Engineer: A tryptophan sits in a helix of this site, with an exposed strand and a pair of phenylalanines elsewhere on the binding surface. The target is an AMP-dependent synthetase/ligase domain-containing protein from Acinetobacter, possibly just one domain of it.

Its sequence is: MMTALFERISLQAHQYPQREAVVTAQATLSYAELQRRIELLSASFMQLNLRRLTLWGVNSIDWIVVDLAAQKAGMTVIPVPLFFTAAQVRHLLSDSRTELLCILDESFSAPEWLLNLAKDMSRDEISI

The starting minibinder, 66 residues long, is: MEKEFVRLRIGMDPGSDYKVLLVIEKEDAEEIIEEYKKTHEVALSPEEKEEAEERGSYFYIEIDSD

How do they fit together?

Analyst: Structures and outcomes here are all computed, with binding judged from a model's assessment of each predicted interface and never measured. The tryptophan is target W63, touched by binder M12 and F59. The binder's second strand pairs with target A21 and V23, its first helix lies against target L5 and D67, and its second helix covers target F83 and F84. Each variant is compared with the reference, the best design so far.

Engineer: What does L44Y do to the starting design?

Analyst: It gives a better predicted binder and becomes the reference. In this binder loop, leucine packs against target P81, while tyrosine also reaches F84 and L92. The larger ring probably covers more of that hydrophobic patch.

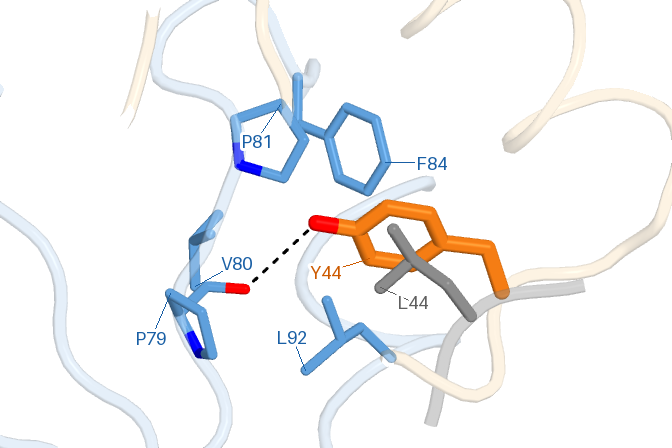
L44Y near target P81, F84 and L92, with the old side chain gray, the new one orange and target residues blue. Only one of the repeated predictions is pictured each time, with dashes for its possible hydrogen bonds; some don't hold up in repeat predictions, and the text doesn't count them.

Engineer: How about E25R with E51D?

Analyst: That variant is a poorer predicted binder. On the second strand, arginine still touches target Q12 but lacks glutamate's hydrogen bond to it. In the second helix, the shorter aspartate only grazes target F83, which glutamate packs against. Either loss could be responsible.

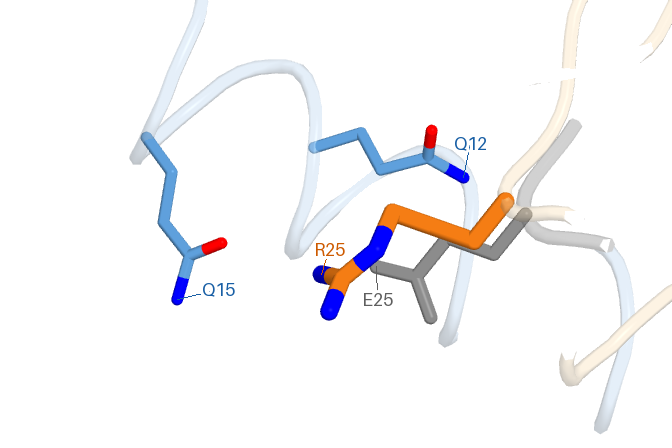
E25R beside target Q12 and Q15.

Engineer: And I10K with E51M?

Analyst: The result is a far poorer predicted binder. Methionine keeps the contact with target F83. On the first strand, lysine presses on target W63, which isoleucine only brushes, and binder M12 loses its backbone hydrogen bond to target N59. A charge may be costly in this hydrophobic spot, though the changes aren't separated.

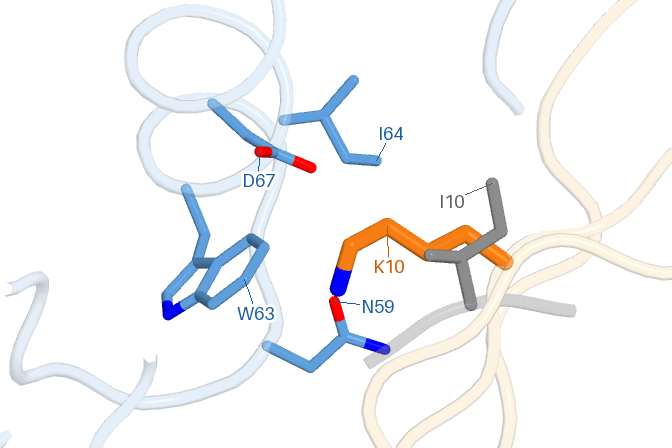
I10K among target N59, W63, I64 and D67.

Engineer: What comes of T39A and A43Q?

Analyst: They make a better predicted binder, and both enter the reference. In the first helix, alanine settles against target M2, which threonine scarcely meets. Loop residue 43 goes from skimming target D95 to having no lasting contact. Binder E31 and E35 gain packing on target A4, so the helix may sit more snugly, although Y44 lets go of target F84.

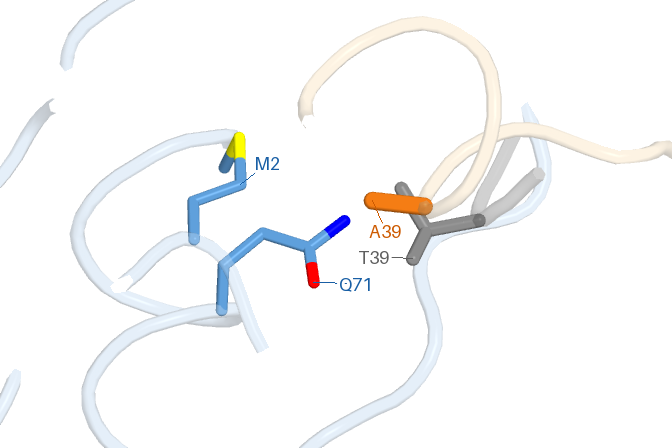
T39A with target M2 and Q71.

Engineer: Where do R7E and M12L lead?

Analyst: To a much poorer predicted binder. Both lie on the first strand. Reversing the charge at 7 removes a salt bridge to target E20. Leucine keeps the backbone bond to target N59 but packs on W63 instead of P79 and P81. The lost charge pair and the shifted packing are both plausible causes.

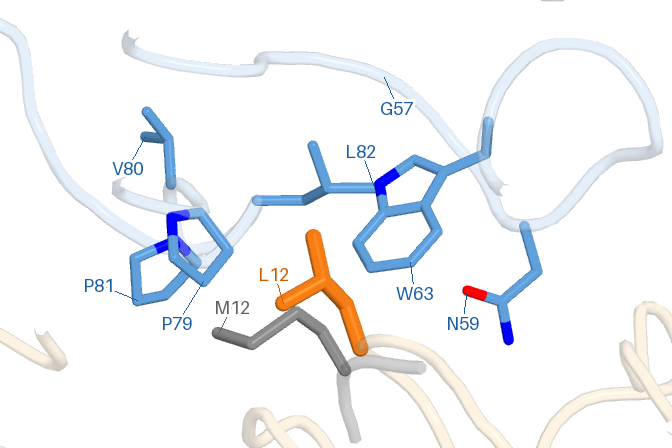
M12L amid target N59, W63, P79 and P81.

Engineer: Suppose I10H is combined with V20Y.

Analyst: This too is a far poorer predicted binder. Histidine leans on target W63, while tyrosine, on the second strand, trades valine's contacts with target T24, N59 and S60 for V22 and I64. Binder R7 loses its salt bridge, and binder Y36 its packing on target D67 and L68. The two rings may crowd the interface.

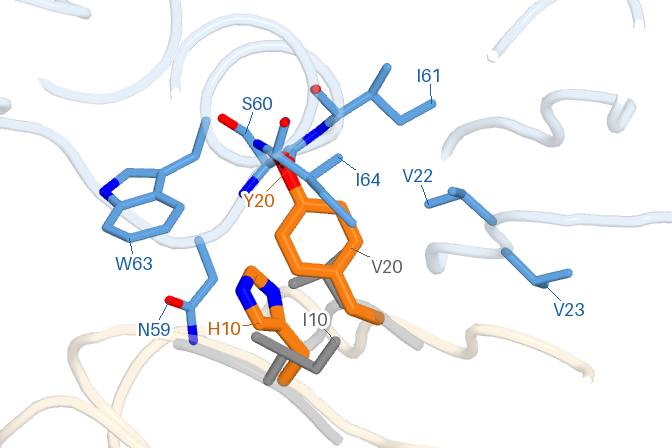
V20Y and I10H near target V22, N59, W63 and I64.

Engineer: What about R55F alone?

Analyst: It is about as good a predicted binder as the reference, which stays. Arginine in the second helix rests on target F83, but phenylalanine finds no stable partner. Binder E51 and S57 also leave F83, while binder A52 gains target P81 and F84, perhaps compensating.

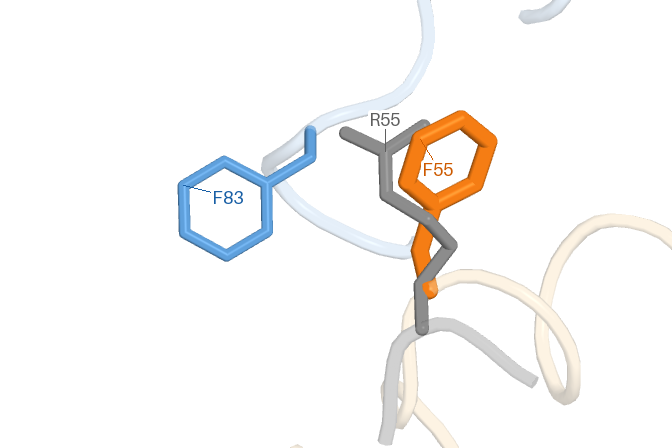
R55F next to target F83.

Engineer: And D13H?

Analyst: A poorer predicted binder results. This loop aspartate hardly reaches target N59, and histidine holds no contact. Binder L22 slips off target I64, but the local contacts don't explain the drop.

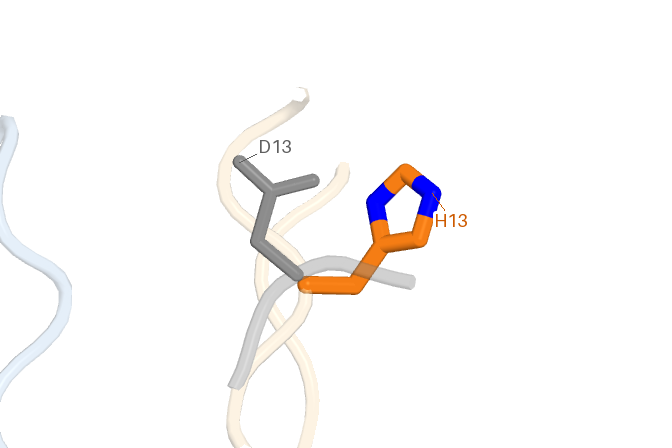
D13H, with no target residue close enough to be drawn.

Engineer: How do F5T and G11W fare?

Analyst: Together they yield a poorer predicted binder. On the first strand, threonine gives up phenylalanine's packing on target Q12 and R19. Tryptophan, like the glycine it replaces, merely grazes target N59, so its bulk appears to buy nothing. Binder L22 and Y36 also lose target I64 and L5, respectively.

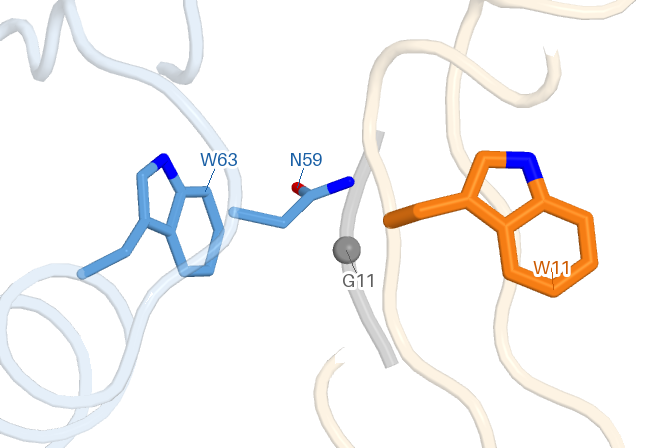
G11W near target N59 and W63.

Engineer: What happens with K19E and E51L?

Analyst: The variant is a better predicted binder and takes over as the reference. Loop residue 19 only skims target V23 and T24 with either charge. Leucine gives up glutamate's hydrogen bond to target Q88 but packs on F83, F84 and Q88, and binder E48 gains contact with target L92. A hydrophobic side chain plausibly suits those aromatic rings, though K19E may contribute.

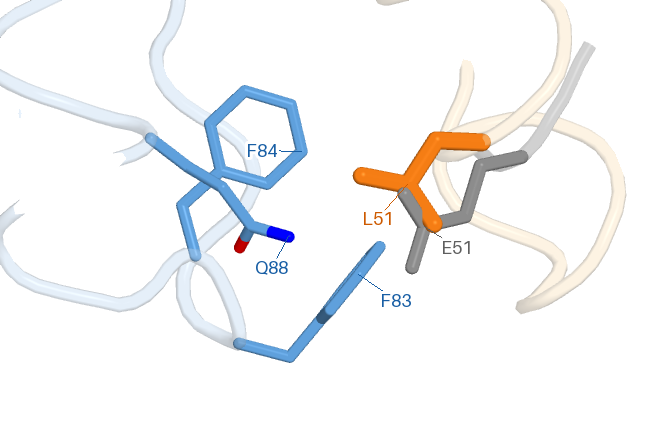
E51L against target F83, F84 and Q88.

Engineer: Now take M12I with L21F.

Analyst: That pair makes a poorer predicted binder. Both positions keep their backbone bonds, to target N59 and V23 respectively, and phenylalanine adds packing on V23. Isoleucine moves from target P79 to V80, P81 and L82, while binder E48 loses target L92. Both branched replacements for M12 leave P79, hinting that methionine's flexible chain fits better, but neither comes alone.

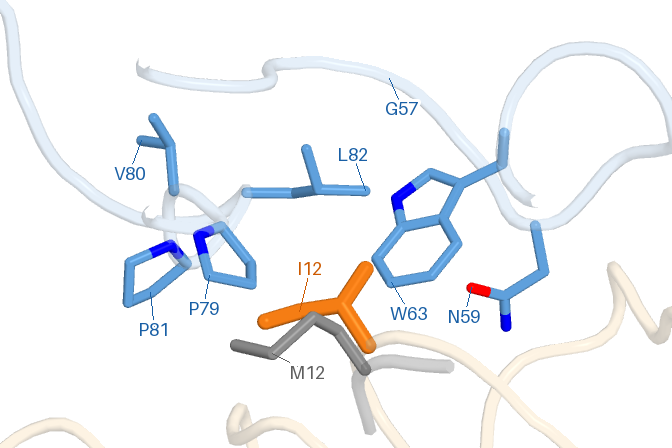
M12I beside target N59, P79, V80, P81 and L82.

Engineer: What is the effect of E31K and E35D?

Analyst: The variant is a comparable predicted binder, so the reference holds. Both first-helix glutamates pack on target A4, and E35 bonds to its backbone. Lysine barely reaches A4, and aspartate lies against target M1 and M2 instead. This edge seems tolerant.

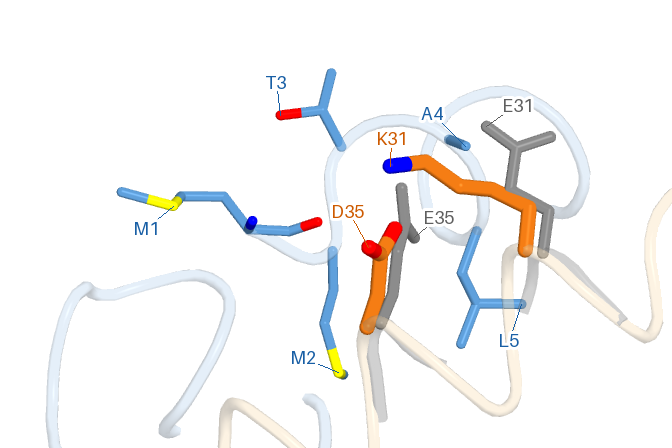
E35D and E31K along target M1, M2 and A4.

Engineer: And E19F together with L22E?

Analyst: They give a far poorer predicted binder, and the pose shifts. Residue 19 stays marginal. On the second strand, leucine packs on target L5 and I64, whereas glutamate lies against R8 and Y31. Binder R7's salt bridge also goes. A charge probably cannot settle in that hydrophobic site, although E19F may share the blame.

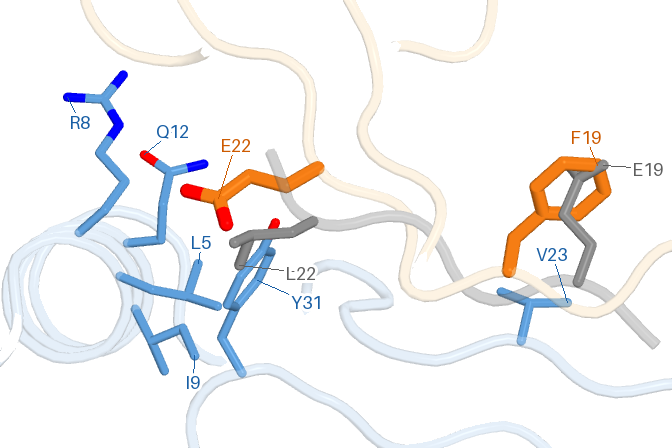
L22E and E19F near target L5, R8, V23 and Y31, with the old binder laid onto the new pose.

Engineer: What about L22W by itself?

Analyst: It is a poorer predicted binder. Tryptophan keeps target L5 and I64, adds I9 and hydrogen-bonds to Y31. However, binder V20 loses target T24, and binder E25 loses its salt bridge to target R8, though binder E31 gains one. The big ring may disturb the rest of its strand.

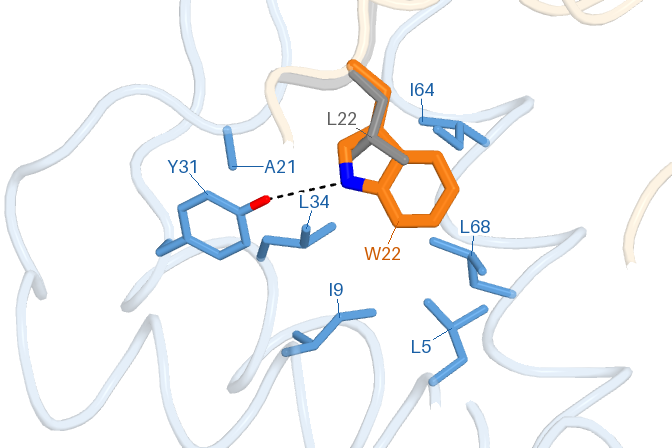
L22W among target L5, I9, Y31 and I64.

Engineer: How does F5M with E48L compare?

Analyst: As a predicted binder it is roughly level with the reference, and is not kept. Methionine packs on target R19 as phenylalanine does. In the second helix, leucine loses glutamate's hydrogen bonds to target H91 and the L92 backbone, but packs on F84, Q88, H91 and L92 and removes a like charge near D95. These effects may cancel.

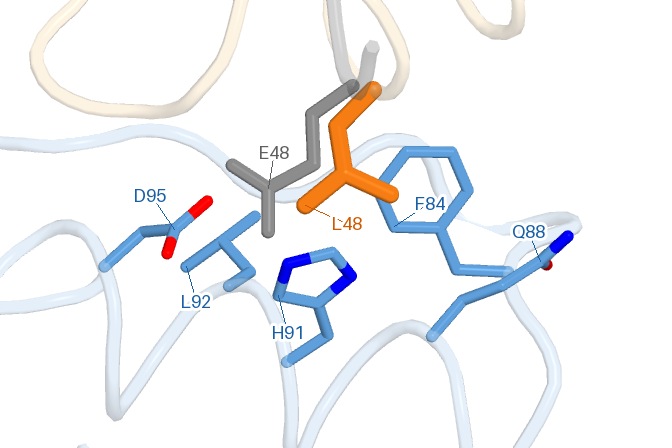
E48L with target F84, Q88, H91, L92 and D95.

Engineer: And F5L with I24V?

Analyst: This is an essentially equivalent predicted binder, leaving the reference in place. Leucine also keeps target R19. On the second strand, isoleucine and valine both barely meet target Y31, so the trimming probably costs little.

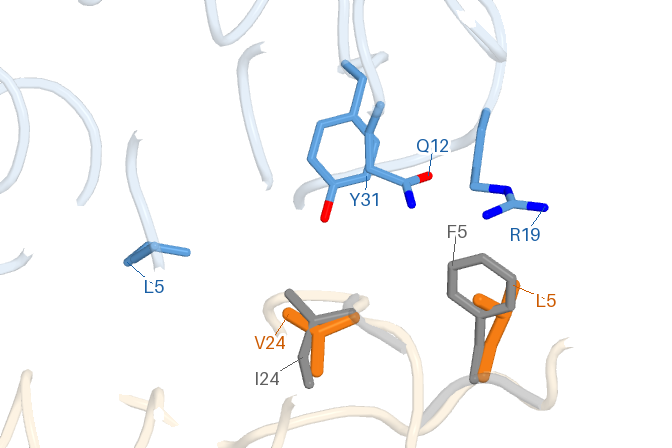
F5L and I24V near target L5, R19 and Y31.

Engineer: Which design is best overall?

Analyst: The one carrying L44Y, T39A, A43Q, K19E and E51L. It is a far better predicted binder than the start, and its interface is confidently modelled.

Its sequence is: MEKEFVRLRIGMDPGSDYEVLLVIEKEDAEEIIEEYKKAHEVQYSPEEKELAEERGSYFYIEIDSD

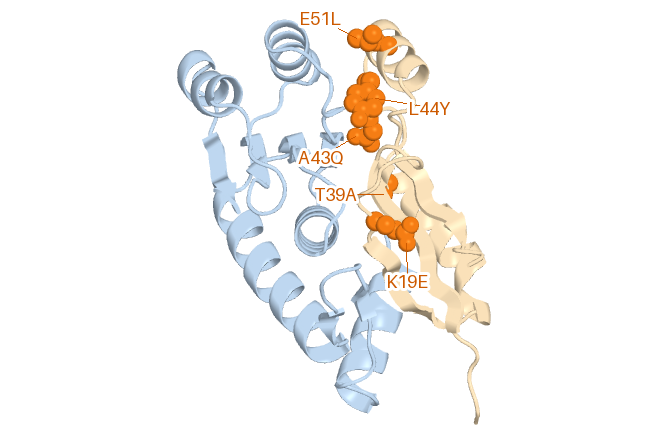
The final complex, with the target pale blue, the binder pale orange and side chains that differ from the start as orange spheres.

Engineer: So what does this target want from a binder?

Analyst: The predictions favor hydrophobic cover from target P79 to L92. Tyrosine at binder 44 is the one gain traced to a single change, and leucine at 51 appears to suit target F83 and F84. They also favor a medium hydrophobic residue at binder 22 against target L5 and I64, and probably methionine at 12, valine at 20 and a small residue at 39.

The best design's polar anchors are backbone bonds from binder 21 and 23 to the target's strand, binder R7 with target E20, binder E25 and D28 with target R8, and binder Y36 and H40 with target D67. Binder 24, 31, 35, 48 and 55 tolerate the substitutions tried, and 5 accepts methionine or leucine.

The predictions argue against tryptophan at binder 22 and histidine at 13. Paired changes also caution against a negative charge at 7 or 22, lysine or histidine at 10, branching at 12, and large rings at 11 or 20.